Q: The target is a bacterial polymerase nucleotidyl transferase domain-containing protein.

Target sequence: MVNFADIQKVARRLGDAAQAESVILFGSYARGNSTQNSDVDFLVIAPSKLPRFKRSRELYQLFKPYFFGMDILVYTPEEVKQDSSNPLSFVASIIKEGKVVYAQGI

Starting nanobody, numbered sequentially along the chain: QLQLVESGGGLVQAGGSMRLSCAASGSSSNNVGGWHRQAPGKQRELVAAIFSEGTRYDDSVKGRFTISRDNTKNTVYLQMNSLKVEDTAVYYCARVTLEGGILERYWGQGTQVTVSS

A model of the two together, with the target as the first chain:
Amino acid sequence: MVNFADIQKVARRLGDAAQAESVILFGSYARGNSTQNSDVDFLVIAPSKLPRFKRSRELYQLFKPYFFGMDILVYTPEEVKQDSSNPLSFVASIIKEGKVVYAQGI
Amino acid sequence: QLQLVESGGGLVQAGGSMRLSCAASGSSSNNVGGWHRQAPGKQRELVAAIFSEGTRYDDSVKGRFTISRDNTKNTVYLQMNSLKVEDTAVYYCARVTLEGGILERYWGQGTQVTVSS
């Protein structure tokens, strides 16, 4: 099981590297029902000029070789605001269940 | 929206202890909190942060300061022990909420902590 000290370290590196507004832990680790085979799910909310499907590639490079499995999604603040207006959206579910593990300036 | 009320500051002798409190009123989700300080002529700096899981401290205060929270009172605390004159500053409580996909940062008005020799 990945401990939260390591999750916080990864979140800090993600937030700093992406110049993120915030990083949200979601999925099984946020719900408290993770197993040894669970990946750690991160939503990185950060400005980006890249298309969404390209944004996480550089962030994954920070952690090679990986200590644990992780999923990294990168959305802009504008995309999060827009998608969250639909309560059934994937992003809305992440915001509802997730835990903030990095916030810029705090 | 959150309103933050800091309390607990004041004058203390070096080596002493003090506890700051930051009570939040209003609706909130994701109870991430932190304390910053600003000494005269210096930039505001992070002192301590508390996340849903885990804490973070500036190196200058590790082992002396402890951040904690009471979710039933929606209050974040900073216990400051072994205070030094260098800890003299205005301390600002910060909270971060994530509502409807909008991250909002709230600051308290600041509370003066003065450590005398």

All structures and effects here come from comparing computed models, not from measurements.

What does the binder mutation V32Y, in CDR1, do?

A: Predicted affinity decreases. The valine rests against the target's V100 and I106, and with tyrosine the binder can no longer be placed reliably. The ring may be too large for the space, so the starting design remains the parent.

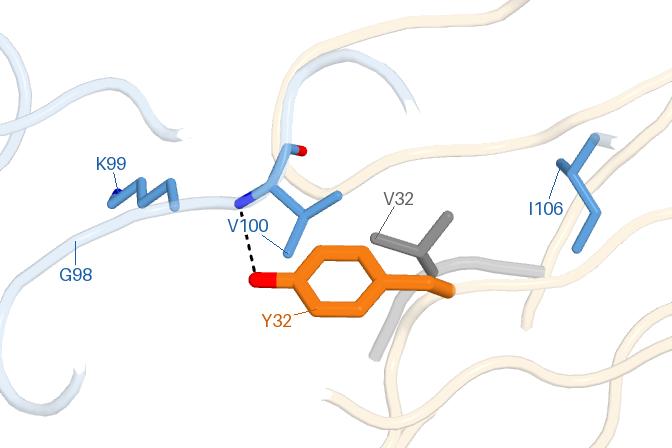
V32Y beside target G98, K99, V100 and I106, with the old side chain gray, the new one orange and target residues blue. Dashes in these pictures mark polar contacts in a single prediction; the text goes by what most predictions agree on, which may be fewer bonds.

Q: What about N30F in CDR1 together with R105Y in CDR3?

A: Predicted affinity is about the same, and neither mutation is kept. The binder's N30 only grazes the target, whereas phenylalanine lies against target G98, K99 and V100. Tyrosine preserves the arginine's packing on target Q104 and its hydrogen bond to that residue's backbone. Binder S52 loses contact with target K99, so gains and losses may cancel.

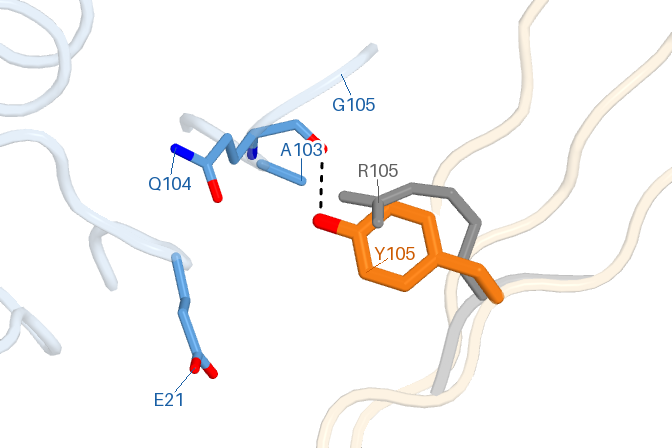
R105Y with target E21, A103, Q104 and G105.

Q: And R105N alone?

A: This variant decreases predicted affinity and is dropped. Asparagine may be too short to reach target Q104 as arginine and tyrosine do, but the modelled complex is too uncertain to confirm that.

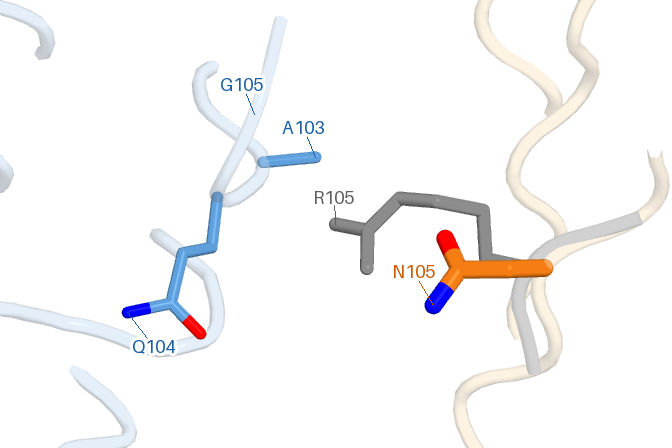
R105N near target A103, Q104 and G105.

Q: Back in CDR1, how does V32K fare?

A: Predicted affinity decreases, so valine stays. No dependable binding arrangement emerges for lysine. Its charge is plausibly a poor match for the nonpolar target side chains, V100 and I106, that valine touches.

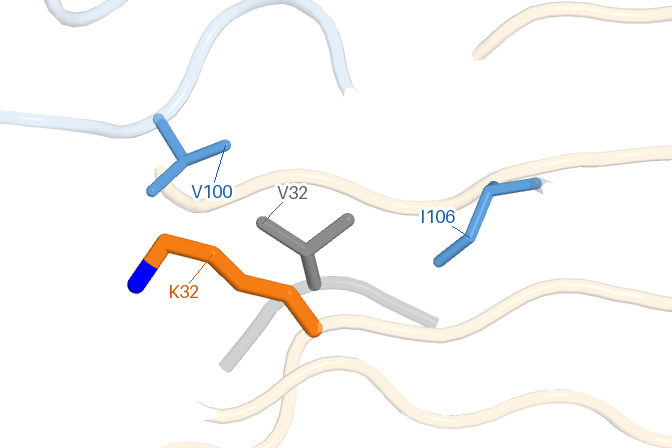
V32K alongside target V100 and I106.

Q: What happens with E53I in CDR2?

A: Predicted affinity increases, and this variant becomes the parent. The glutamate touches target F4 and forms a salt bridge with target K99. Isoleucine gives up the charge pairing but packs against both residues and against target V101. Meanwhile, contact with target A103 passes from binder V96 to binder F51. The likely lesson is that covering this largely hydrophobic patch is worth more than the salt bridge.

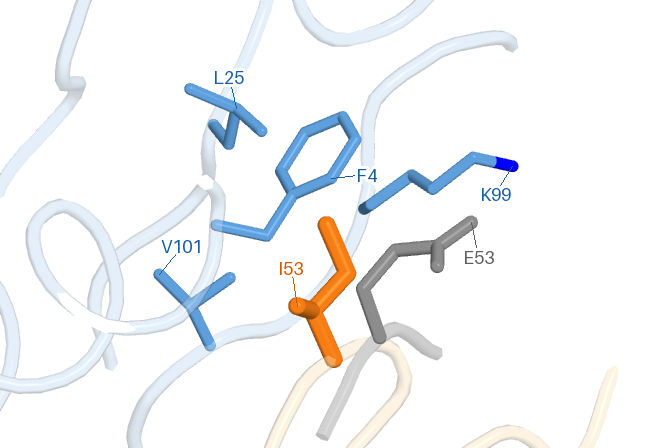
E53I among target F4, L25, K99 and V101.

Q: Suppose V32I in CDR1 is combined with F51S in CDR2?

A: The pair increases predicted affinity, and both are carried forward. One carbon larger than valine, I32 keeps target V100 and I106 and adds V101 and Y102. Serine gives up the phenylalanine's packing on target V101, Y102, A103 and I106, and only skims Q8 and V100.

The neighbors shift too. Binder I53 now reaches target I7 and Q8, hydrogen bonding to the target's V100 backbone passes from binder S52 to N30, and binder A49 loses target I106. Removing the ring may let the loops settle differently, but this variant cannot divide the credit between its mutations.

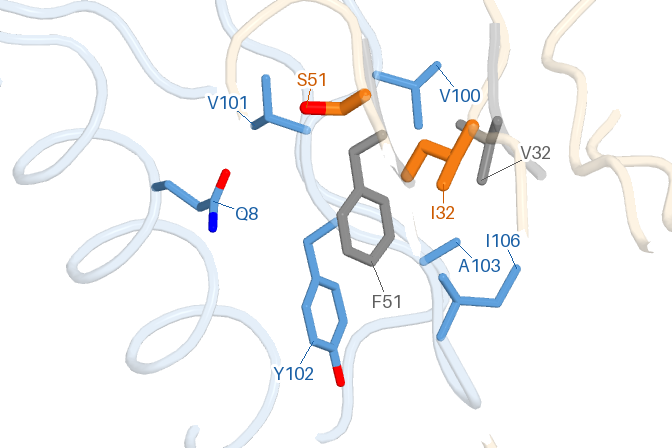
V32I and F51S with target Q8, V100, V101, Y102, A103 and I106.

Q: What if I32V and I53E restore those two starting residues?

A: Predicted affinity decreases sharply, and the parent stands. Its two isoleucines cover target F4, I7 and Q8 on a helix, V100 to Y102 on a strand, and I106. Without them the prediction finds no convincing placement, perhaps because too little hydrophobic contact remains with the binder's F51 also gone.

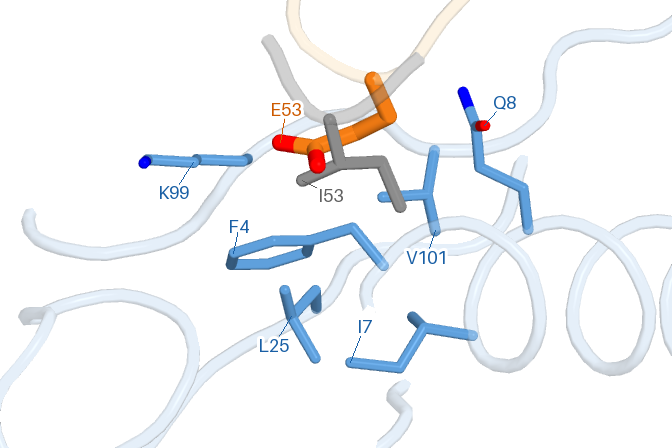
I53E amid target F4, I7, Q8, L25, K99 and V101.

Q: And I32V paired with T55R in CDR2?

A: Predicted affinity decreases, so neither is adopted. Valine holds on to target V100 and I106 but loses V101 and Y102. Binder residue 55 hydrogen bonds to target Q8 through its own backbone, which works with either side chain. The contacts point toward position 32, though a cost from the arginine cannot be excluded.

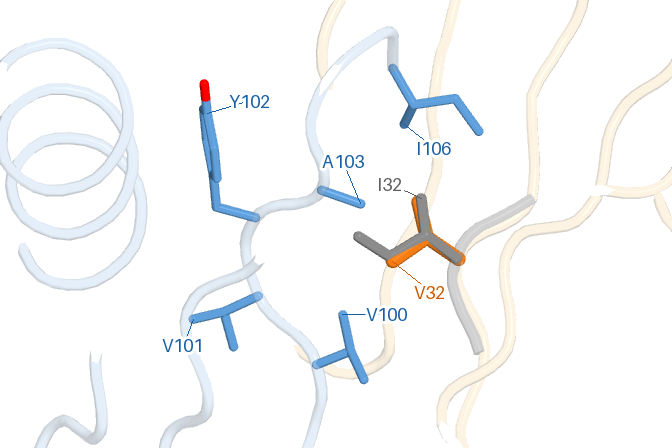
I32V facing target V100, V101, Y102, A103 and I106.

Q: How does G54R, also in CDR2, compare with the parent?

A: It brings a large decrease in predicted affinity and is discarded. The glycine makes only glancing contact with target Q8, yet with arginine the complex becomes uncertain. There may be no room for a long side chain, or the loop may need a backbone shape that glycine adopts most easily.

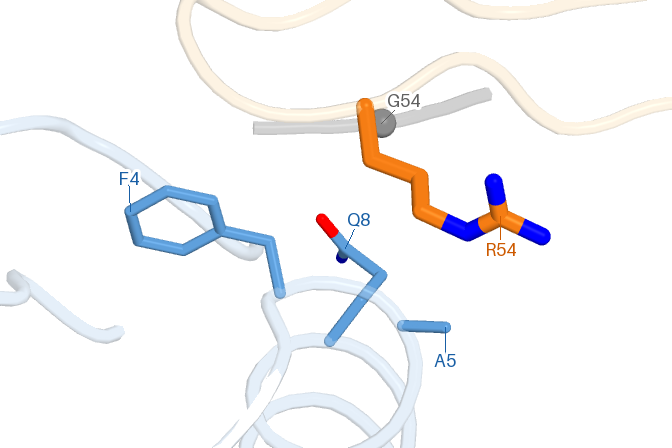
G54R next to target F4, A5 and Q8.

Q: What does I32V do by itself?

A: Predicted affinity decreases, and isoleucine stays. Contacts with target V101 and Y102 disappear again, and binder S52 leaves target K99. This isolates the value of isoleucine's extra carbon in this parent. Since the drop is steeper when I53E accompanies it, the glutamate probably carries a cost of its own.

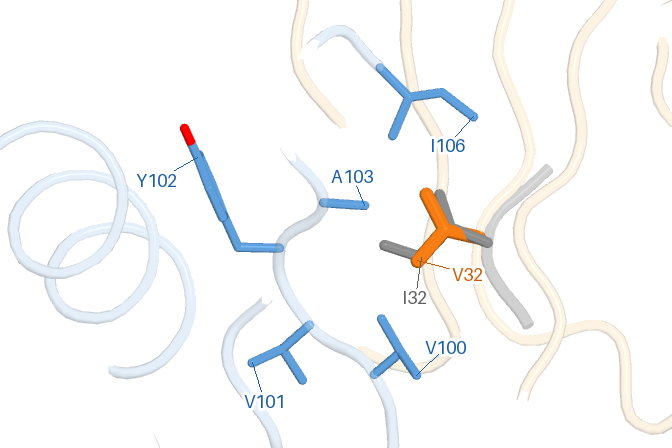
I32V against target V100 through A103, and I106.

Q: What about I53T in CDR2?

A: Predicted affinity decreases greatly, leaving the parent unchanged. Threonine still touches target F4, Q8 and V101, and even hydrogen bonds to Q8, but it loses I7. It is branched like isoleucine, though smaller and polar. A hydroxyl must give up bonds to water on entering an interface, so the new bond may do little to repay the lost hydrophobic packing.

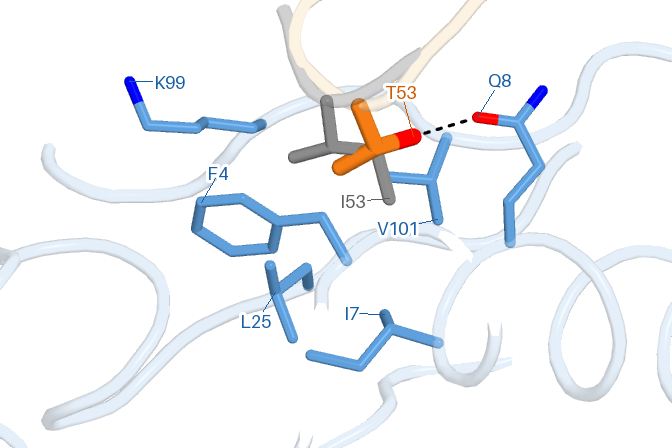
I53T with target F4, I7, Q8, L25, K99 and V101.

Q: In CDR3, what is the effect of L98Y?

A: Predicted affinity increases, making this the new parent. Leucine contacts target I24, I95 and V100. Tyrosine retains those, extends to target S22 and I45, and hydrogen bonds to E21 and S22. It seems to suit a hydrophobic patch with a polar rim, offering a ring to one and a hydroxyl to the other. Elsewhere, binder I32 gains target A103, and binder A49 regains target I106.

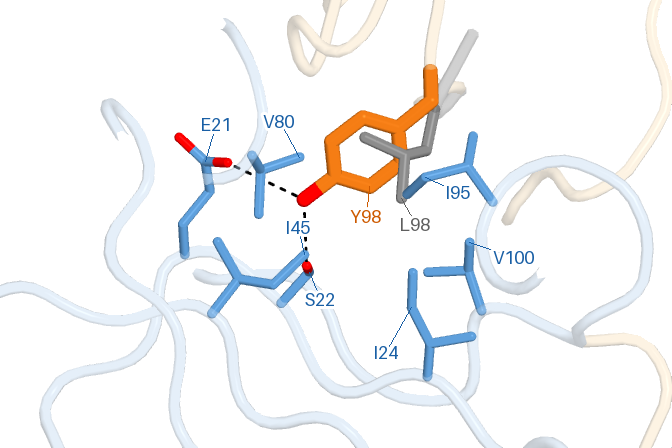
L98Y among target E21, S22, I24, I45, V80, I95 and V100.

Q: And I102T, further along that loop?

A: The mutation increases predicted affinity and joins the parent. Isoleucine leans on K81 in a target helix, while threonine hardly reaches it. The contacts do not explain the gain, although a small polar residue may be more comfortable near a charged lysine.

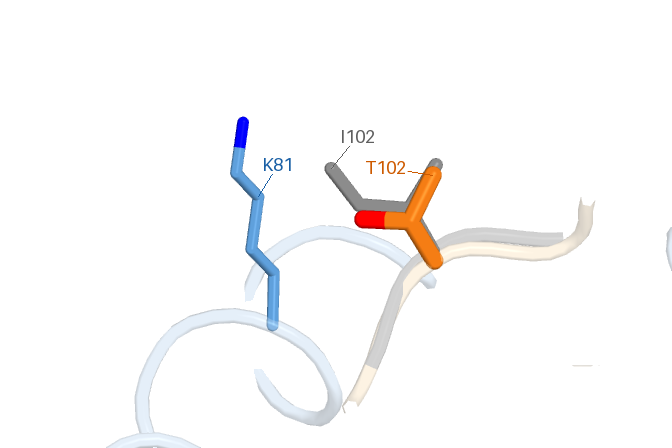
I102T beside target K81.

Q: What comes of S52P in CDR2 with R105T in CDR3?

A: Predicted affinity holds roughly steady, and the parent is retained. Proline settles against target K99, which serine only brushes. Threonine loses the arginine's hydrogen bond to the target's Q104 backbone and finds no lasting contact. These effects could offset each other, or both could be small.

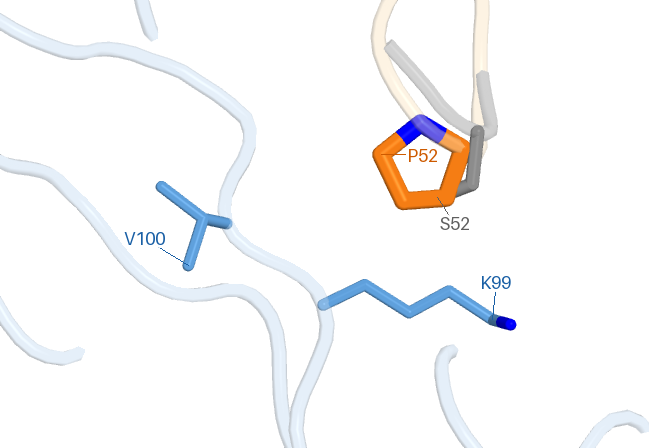
S52P near target K99 and V100.

Q: How about G33E in CDR1 plus I53A in CDR2?

A: There is a steep decrease in predicted affinity, and both are set aside. Binder residue 33 has only marginal contact with target I106 either way. Alanine keeps target Q8 and V101 but falls short of F4 and I7. That lost packing is a plausible cause, although replacing glycine with a charged residue could also disturb the binder.

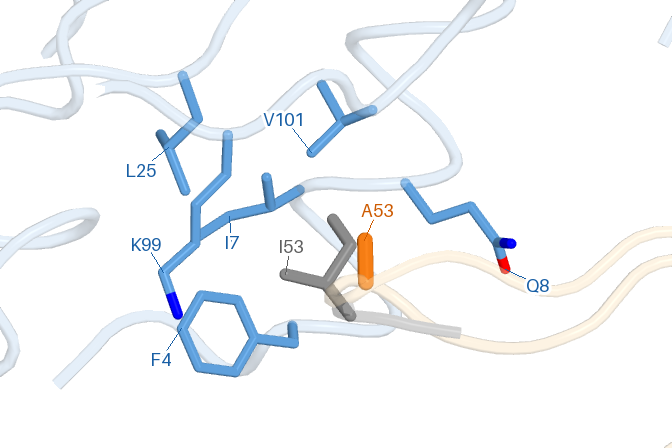
I53A facing target F4, I7, Q8, L25, K99 and V101.

Q: What does L103N do in CDR3?

A: Predicted affinity decreases substantially, so leucine remains. Both side chains lie against target E21. Asparagine adds a hydrogen bond to target S22, while binder Y98 loses its own bond to that serine, which suggests competition for one partner. Yet binder V96, Y98 and T102 gain contacts with target A103, V80 and K81 respectively, so the contacts account poorly for the size of the drop.

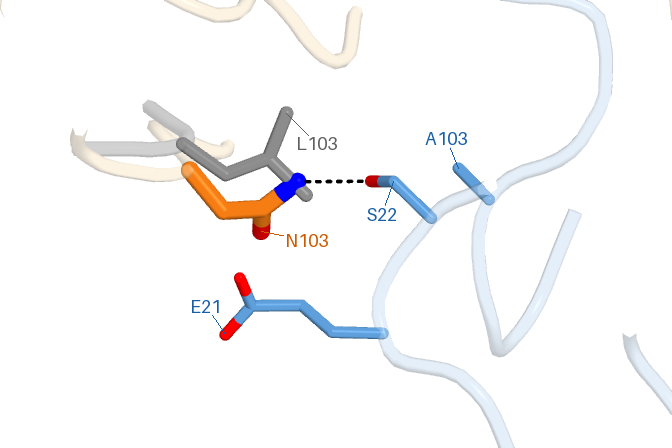
L103N alongside target E21, S22 and A103.

Q: And I53G in CDR2?

A: Predicted affinity decreases by a wide margin, and the parent keeps isoleucine. Packing on target F4, I7, Q8 and V101 dwindles to faint contact with F4, A5 and Q8. Binder S51 gains a hydrogen bond to target Q8 as binder T55 loses one. Glycine probably leaves the hydrophobic patch uncovered and may also loosen the loop.

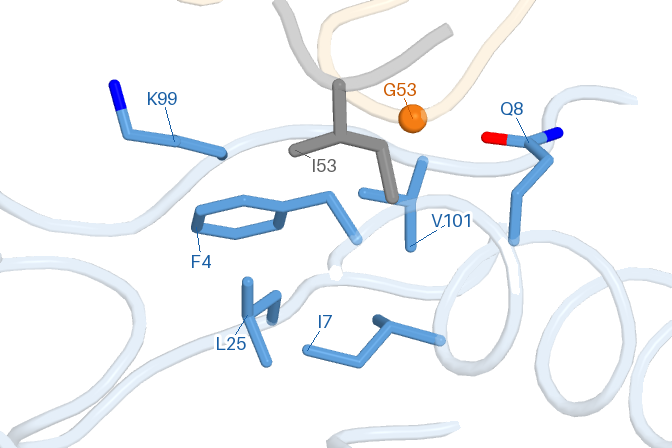
I53G amid target F4, I7, Q8, L25, K99 and V101.

Q: Which design comes out best overall?

A: It is the variant carrying V32I, F51S, E53I, L98Y and I102T. Its predicted affinity is far above that of the start, and its interface is modelled with confidence.

Its sequence: QLQLVESGGGLVQAGGSMRLSCAASGSSSNNIGGWHRQAPGKQRELVAAISSIGTRYDDSVKGRFTISRDNTKNTVYLQMNSLKVEDTAVYYCARVTYEGGTLERYWGQGTQVTVSS

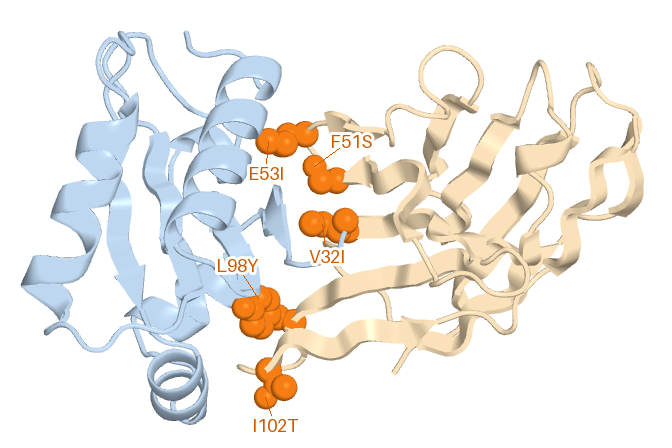
The whole final complex, with the target pale blue, the binder pale orange and side chains that differ from the start as orange spheres.

Q: What does this target want from a binder?

A: The predictions favor well-fitted hydrophobic side chains at three binder positions. Isoleucine at 53 spans the target's helix, at F4, I7 and Q8, and its strand at V101. Isoleucine at 32 covers target V100, Y102, A103 and I106. Tyrosine at 98 lies on target I24, I45, I95 and V100 while hydrogen bonding to E21 and S22.

Around them, binder H36, L46, A49 and V96 gather on target I106, though no variant tests them, and the backbone of binder G54 and T55 bonds to target Q8. On the binder, the models prefer glycine to arginine at 54, leucine to asparagine at 103, and threonine to isoleucine at 102. Position 105 accepts tyrosine or threonine in paired mutations, but fares worse with asparagine.

The predictions argue against tyrosine or lysine at binder position 32 and against small or polar residues at 53. They also caution against trading a hydrophobic side chain for a hydrogen bond, since I53T and L103N each form one and still lose much predicted affinity.